Mutations in an antibody Fv modelled against an ArsR-type helix-turn-helix protein

The starting design is an antibody Fv whose heavy chain (HC) and light chain (LC) meet a helix-loop-helix stretch of an HTH ArsR-type domain-containing protein. Residues are numbered sequentially along each chain, not by an antibody scheme.

Target sequence, possibly one domain of the protein: MDQVEIFKALSNKTRLQILNWLKDPDLNFPEQKQHANFDHGVCVGQIQVKAGLTQSTVSEYLSTLQRAGLVKSTRVGQWTYYQRNEEAFDALSKIIQTDI

Starting design: VH: DVQLQESGPSLVKPSQTLSLTCSVTGDSITNQVWSWIRKFPGNRLEYMGYVDYSGDTYYNPSLKSRISITRDTSKNQYYLDLNSVTTEDTATYYCANSLVQYWGQGTLVTVSA VL: DIVLTQSPATLSVTPGNSVSLSCRASQSISNYLHWYQQKSHESPRLLIKFASESASGIPSRFSGSGSGTDFTLSINSVETEDFGMYFCQQLQSDPLTFGGGTKLEIK

The two are predicted to dock like this:
Amino acid sequence: MDQVEIFKALSNKTRLQILNWLKDPDLNFPEQKQHANFDHGVCVGQIQVKAGLTQSTVSEYLSTLQRAGLVKSTRVGQWTYYQRNEEAFDALSKIIQTDI
Amino acid sequence: DVQLQESGPSLVKPSQTLSLTCSVTGDSITNQVWSWIRKFPGNRLEYMGYVDYSGDTYYNPSLKSRISITRDTSKNQYYLDLNSVTTEDTATYYCANSLVQYWGQGTLVTVSA
Amino acid sequence: DIVLTQSPATLSVTPGNSVSLSCRASQSISNYLHWYQQKSHESPRLLIKFASESASGIPSRFSGSGSGTDFTLSINSVETEDFGMYFCQQLQSDPLTFGGGTKLEIK
Repeated sequence: MDQVEIFKALSNKTRLQILNWLKDPDLNFPEQKQHANFDHGVCVGQIQVKAGLTQSTVSEYLSTLQRAGLVKSTRVGQWTYYQRNEEAFDALSKIIQTDI
Repeated sequence: DVQLQESGPSLVKPSQTLSLTCSVTGDSITNQVWSWIRKFPGNRLEYMGYVDYSGDTYYNPSLKSRISITRDTSKNQYYLDLNSVTTEDTATYYCANSLVQYWGQGTLVTVSA
Repeated sequence: DIVLTQSPATLSVTPGNSVSLSCRASQSISNYLHWYQQKSHESPRLLIKFASESASGIPSRFSGSGSGTDFTLSINSVETEDFGMYFCQQLQSDPLTFGGGTKLEIK
């Protein structure tokens, strides 16, 4: 876990908003046509629509979050899904309480 | 239902600033990314730019530093300012959400001496 | 900028017949393409999302296909209310760009 990379990834309002939406996909996103539940997370297309940004911008934001270990991606067929990495947030919470 | 309505002058003189307002109802403007699009005579559409959840903006490089998009969250409105207009800026101006799912009715702005 | 080229510029059709409208991108945009209809004196209306997904409330006679650089909007059994302009739009990268449009008119 690279603490500096995590805080850099969190230092953007839109990336924080994406993370917040991914906390409760059923609340924040409509039913997915290719995979009706959110067991693998939210497909990139739905994140793009909700963010209101182009694919390249959303992909860059998701890549930044993924490199920091804050989200995980799963490919099912031709579709890519993203979900929060809850283990990373659990670890970060402990670091904030004990080391910072 | 989200509804968007453009307002502002229909005639602007060359070298002046074109200023338009988009009034949004049915959603808070902090909940989406909001954009301006224009349609020239001859049906060419141009995406002008947007304002995001945080109030940050993106502008089409074709408009360079002439464009400014701002918002007033208390009025649930966002705005277009286009500086130093020429007759080539004559177009129908639309407000829309960023991925252009909802469009306003459009307002024709003519730039003429 | 990603250039979208629509063809034909004008398409004349007798109601009841089927047509296909083409949109070609200057580079791959995967499936990040929308189709719009604009009738005279109206705002554009979203027909097809992400190349092939029908928008809410759109008649089933409208369908989209394609990926990468070549995209097609199909209208089966054209109705009189379908006449107007059709635009494609890419959502792969900023700035968002539109095609030049295809005018669908009565033959």

HC Val33, Tyr50, Ser98 and Leu99 surround target loop residues Gly52 and Leu53, while HC Tyr53 rests on target Trp21 and Ala51. LC Leu91 and Gln92, in CDR-L3, form backbone hydrogen bonds with target Gln55 and Ser56, and LC Tyr32 lies against target Gln48 and Gln55. All structures and outcomes here come from computational prediction, not from measurement. Each trial modifies, and is compared with, the incumbent, meaning the best design so far.

Trial 1 introduces HC S54G/LC S93R, and the modelled interface improves. HC Ser54 lay against target Lys13, which glycine only grazes, while LC Arg93 stays as peripheral to target Thr54 and Ser56 as serine was. The side-chain hydrogen bond to target Gln55 passes from LC Tyr32 to LC Gln92. These shifts do not clearly explain the gain, and both mutations enter the incumbent.

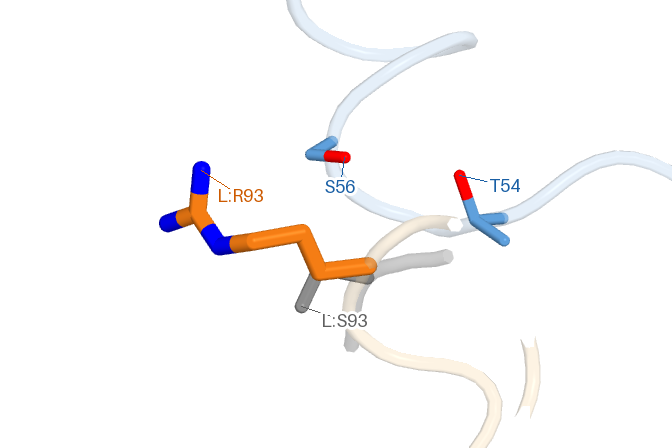
LC S93R near target Thr54 and Ser56, with the old side chain gray, the new one orange and target residues blue. Here and below, any dashes link polar atoms that lie close in one sampled model; the description keeps to bonds found in a majority of the models.

Trial 2 tests HC S98R, and predicted affinity decreases sharply. This CDR-H3 serine sits against target Gly52 and hydrogen-bonds to its backbone. The arginine variant cannot be placed reliably, perhaps because a long, charged side chain finds no room so close to the loop.

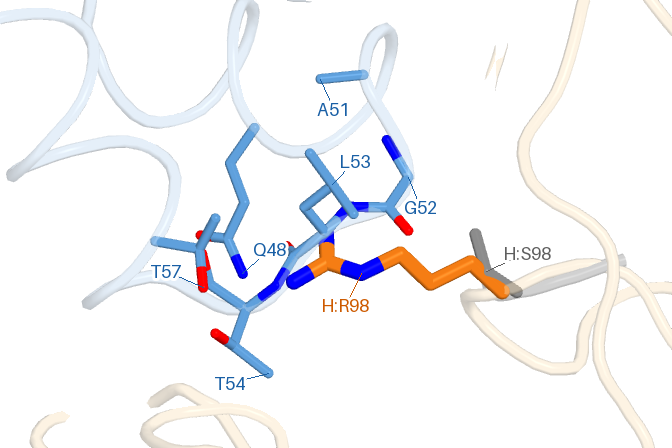
HC S98R, laid onto the incumbent's pose, near target Ala51, Gly52 and Leu53.

Trial 3, HC Y53D/LC D94E, is expected to hurt greatly. HC Tyr53 covers target Thr14, Gln17, Trp21 and Ala51 and hydrogen-bonds to the backbone of Lys50 and Ala51, while LC Asp94 bonds to target Thr57. The variant has no dependable binding mode. Putting a charge on that partly nonpolar patch may be costly, but the longer LC acid could also be responsible.

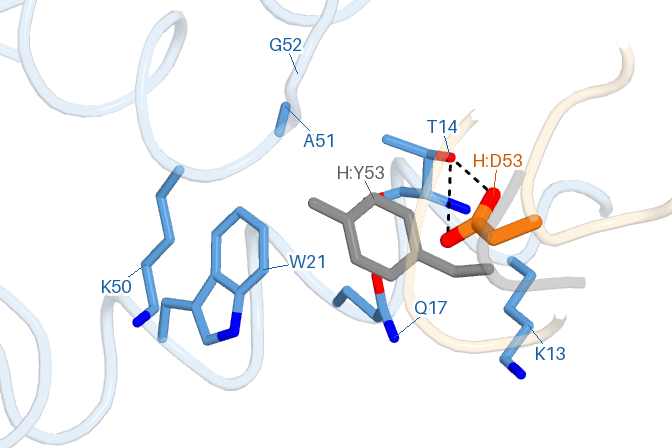
HC Y53D with target Thr14, Gln17, Trp21, Lys50 and Ala51.

With LC F50T/Q92Y in trial 4, predicted affinity holds steady. Threonine loses most of the phenylalanine's contact with target Val49. Tyrosine gives up the side-chain hydrogen bond to target Gln55 but still lies against it, and the backbone bonds to target Ser56 persist. Neither lost contact seems essential, and the incumbent stays.

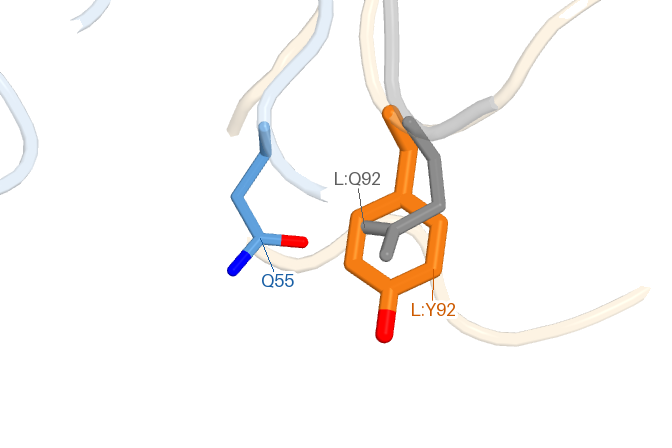
LC Q92Y beside target Gln55.

Trial 5 makes LC Y32D/L96T, leaving the modelled interface about as good as before. Aspartate replaces the ring's contact with target Gln48 by a hydrogen bond and still touches Gln55, and LC Phe50 now reaches Gln48 too. LC Thr96 loses the leucine's contact with target Thr54. Gains and losses may cancel, and the pair is not kept.

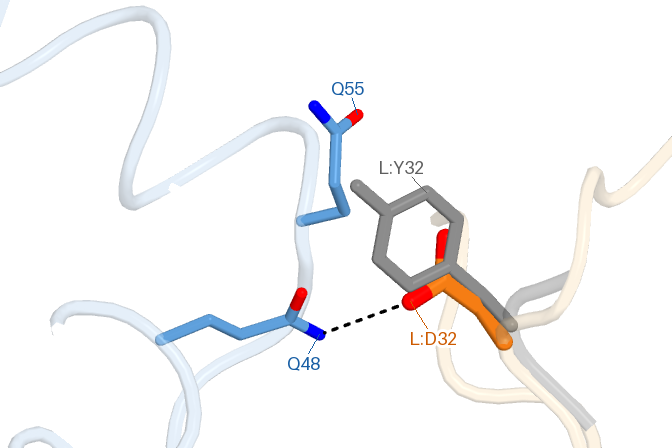
LC Y32D with target Gln48 and Gln55.

In trial 6, LC L91D is expected to make little difference. The backbone bond to target Gln55 survives, and the carboxylate adds a hydrogen bond to target Gln48. That bond may only repay the cost of drawing a charge out of water. The incumbent is unchanged.

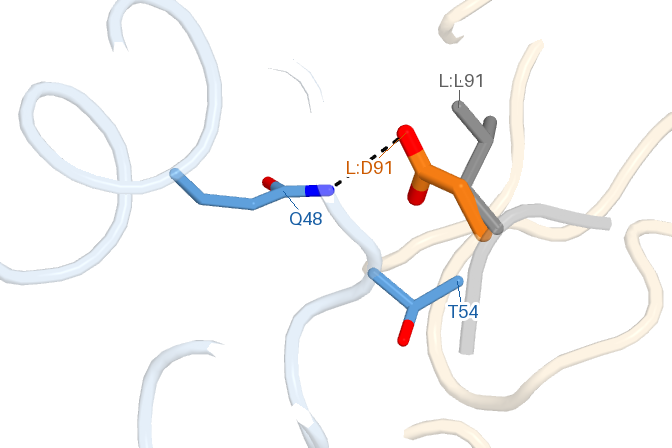
LC L91D near target Gln48 and Thr54.

Trial 7 tries LC Q92R, and the modelled interface deteriorates. Arginine reproduces the glutamine's interactions with target Gln55 and Ser56, so the contacts do not explain the loss. A further positive charge beside LC Arg93 is one possible cause.

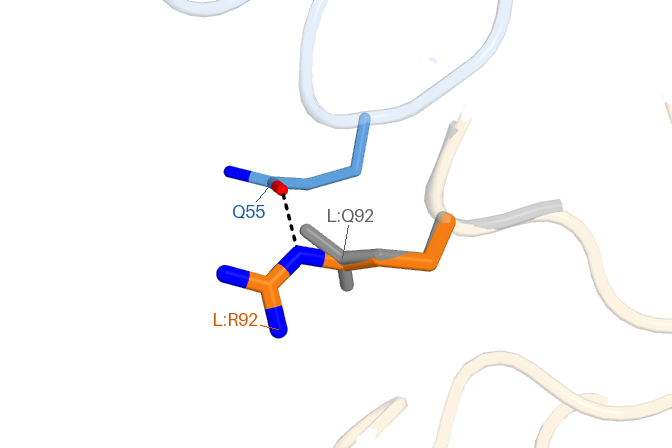
LC Q92R beside target Gln55.

For HC Y50W/LC Q92H, trial 8, predicted affinity decreases. Tryptophan touches target Leu53 as tyrosine did. Histidine keeps the hydrogen bonds to target Gln55 and Ser56 and adds a backbone bond to Gln55, though it no longer lies closely against that residue. LC Arg93 and Asp94 gain contacts with target Ser56 and Thr54, respectively. The extra contacts evidently do not help overall, and neither mutation can be singled out.

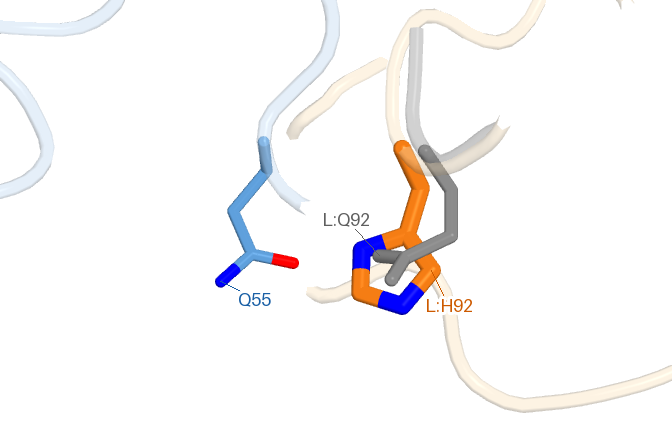
LC Q92H beside target Gln55.

Trial 9 makes HC S98G, and predicted affinity increases. Glycine surrenders the serine's hydrogen bond to target Gly52 and now only brushes that residue. Together with the arginine result, this suggests that space or backbone freedom matters more here than a polar contact. The variant becomes the incumbent.

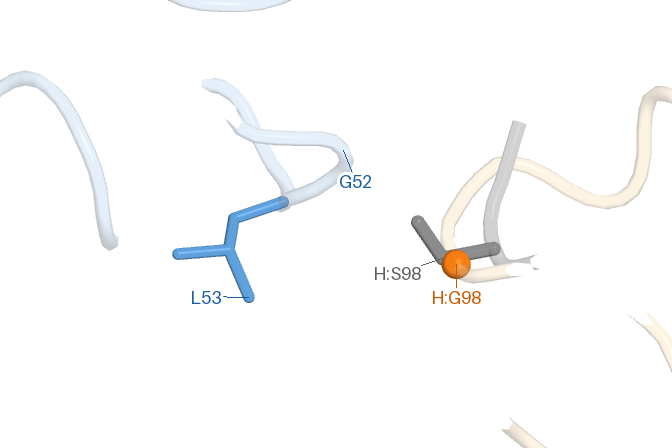
HC S98G facing target Gly52 and Leu53.

Trial 10 pairs HC Y50L/LC Q92Y and is expected to hurt. Leucine still meets target Leu53, and LC Tyr92 trades the side-chain bond to target Gln55 for nonpolar contact. LC Leu91 and Asp94 gain hydrogen bonds to target Gln48 and Thr54, while HC Tyr53 loses its bond to target Ala51. Since Q92Y was tolerated in trial 4, suspicion falls on the HC change, although it is not isolated.

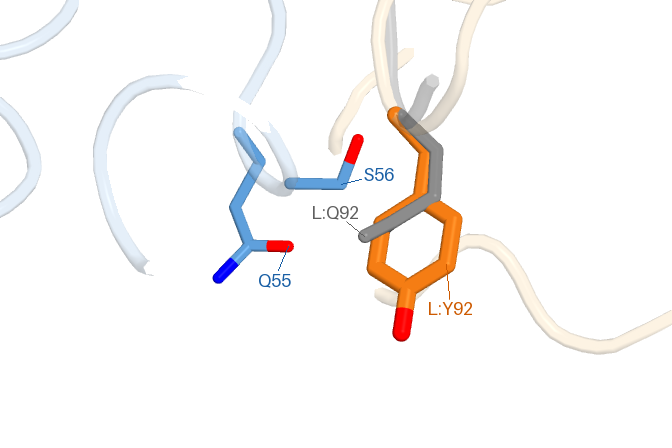
LC Q92Y with target Gln55 and Ser56.

With HC L99Y in trial 11, the modelled interface deteriorates markedly. The CDR-H3 leucine touches target Gly52 and Leu53, whereas tyrosine keeps Gly52 but exchanges Leu53 for Val49. A branched aliphatic side chain probably fits this loop better than a long, flat ring.

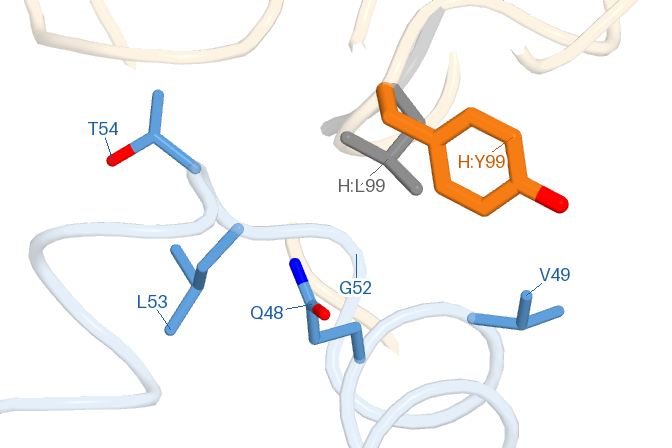
HC L99Y among target Gln48, Val49, Gly52 and Leu53.

Trial 12 combines HC Y53L/LC L91D/LC Q92Y, and the modelled interface improves. HC Leu53 gives up the tyrosine's broad contact and backbone bonds, merely skimming target Lys13, Gln17 and Ala51. LC Asp91 bonds to target Gln48, and LC Tyr92 lies along target Gln55, its backbone bonding to Gln55 and Ser56. HC Val33, HC Leu99 and LC Asp94 gain contact with target Gly52, Gln48 and Thr54, respectively, while HC Asp52 leaves target Thr14 and LC Leu96 leaves Thr54. The Fv may be settling more closely around the loop. No single mutation can take the credit, and all three are carried forward.

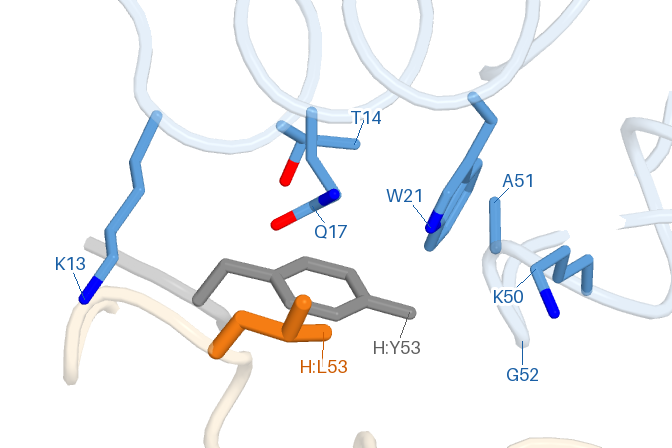
HC Y53L near target Lys13, Gln17, Trp21 and Ala51.

Trial 13 introduces HC G54L, for which predicted affinity decreases steeply. Leucine presses against target Lys13, which glycine scarcely reached, and HC Val33 loses target Leu53. Bulk at this edge of CDR-H2 may lever the heavy chain off the loop.

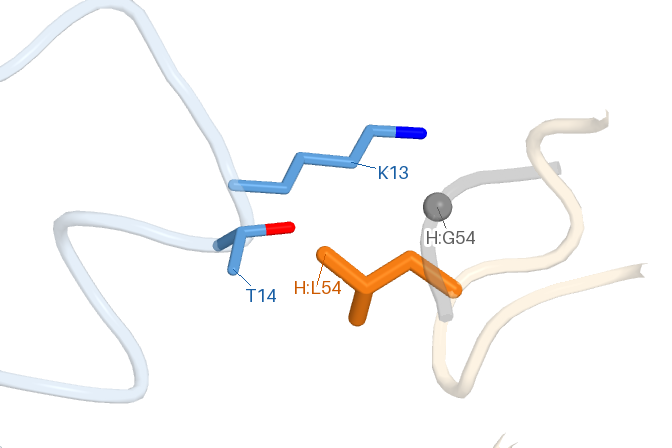
HC G54L near target Lys13 and Thr14.

In trial 14, HC Y50R/LC Y32F/LC D94S is expected to hurt severely. The original residues contact target Leu53, Gln48 and Gln55, and Thr54, respectively, but the variant yields no trustworthy complex. A charge facing nonpolar target Leu53 is a plausible cause, though the LC changes may contribute.

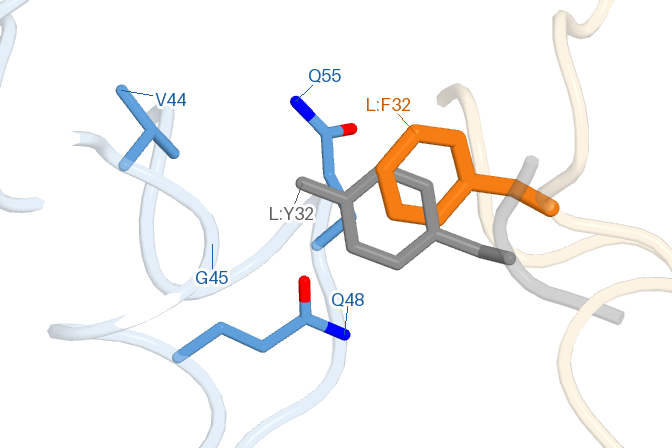
LC Y32F near target Val44, Gly45, Gln48 and Gln55.

Trial 15 makes HC L53V/HC G98A/LC Y92L, and the modelled interface deteriorates badly. The two HC positions had only faint target contacts, while LC Tyr92 lay against target Gln55. With the variant's placement uncertain, crowding by the new methyl group near target Gly52 and loss of the ring both remain possible explanations.

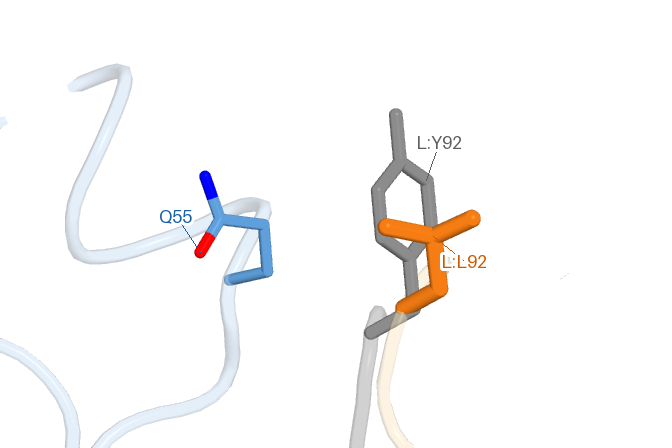
LC Y92L beside target Gln55.

Under HC V33E/LC Y92N/LC R93Y, trial 16, predicted affinity decreases substantially. HC Val33 contacts target Gly52 and Leu53, LC Tyr92 engages Gln55 and Ser56, and LC Arg93 is marginal. No convincing complex emerges. Glutamate would suit the valine's nonpolar site poorly, but its effect cannot be separated from the others.

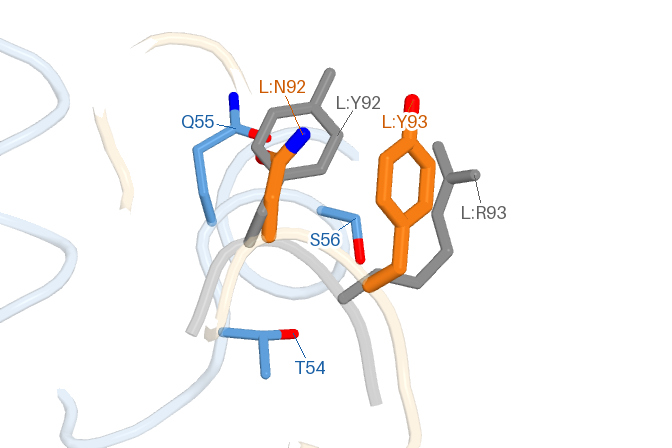
LC Y92N/R93Y, laid onto the incumbent's pose, near target Thr54, Gln55 and Ser56.

Trial 17 tests HC V33L, which is expected to hurt a great deal. The CDR-H1 valine's fit against target Gly52 and Leu53 gives way to an unresolved binding mode. Leucine is also nonpolar, so its added length or different branching is the likely problem.

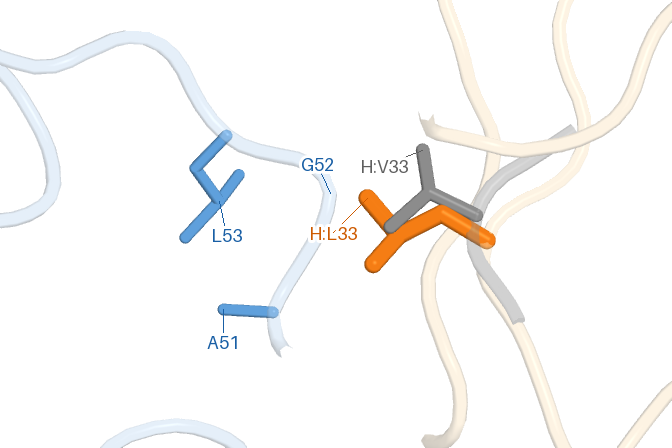
HC V33L facing target Ala51, Gly52 and Leu53.

The best design is that of trial 12, carrying HC Y53L/S54G/S98G and LC L91D/Q92Y/S93R. Its modelled interface is far better than the starting one, though predicted with only moderate confidence.

Final design: VH: DVQLQESGPSLVKPSQTLSLTCSVTGDSITNQVWSWIRKFPGNRLEYMGYVDLGGDTYYNPSLKSRISITRDTSKNQYYLDLNSVTTEDTATYYCANGLVQYWGQGTLVTVSA VL: DIVLTQSPATLSVTPGNSVSLSCRASQSISNYLHWYQQKSHESPRLLIKFASESASGIPSRFSGSGSGTDFTLSINSVETEDFGMYFCQQDYRDPLTFGGGTKLEIK

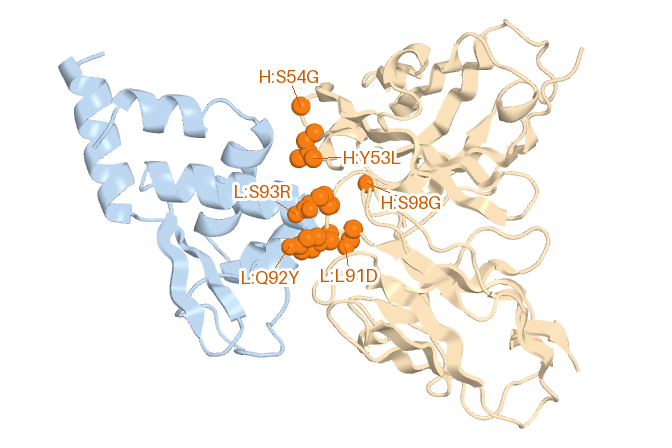
The final complex, with the target pale blue, the binder pale orange and side chains that differ from the start as orange spheres.

The predictions favor a close nonpolar fit around target Gly52 and Leu53, supplied by HC Val33, Tyr50 and Leu99, with glycine leaving room at HC positions 54 and 98. Aspartate at LC 91 and tyrosine at LC 92 serve target Gln48, Gln55 and Ser56, largely through backbone hydrogen bonds, although their benefit appears only in combination with HC Leu53. LC Tyr32, Phe50, Glu53 and Asp94 complete the rim at target Gln48 and Gln55, Val49, Lys33 and Thr54, respectively, and the first two can be replaced with little predicted effect. The predictions disfavor larger side chains at HC 33, 54, 98 and 99, arginine at LC 92 and, less certainly, charges facing target Leu53 or any replacement of HC Tyr50. Around this loop, shape appears to count for more than added hydrogen bonds.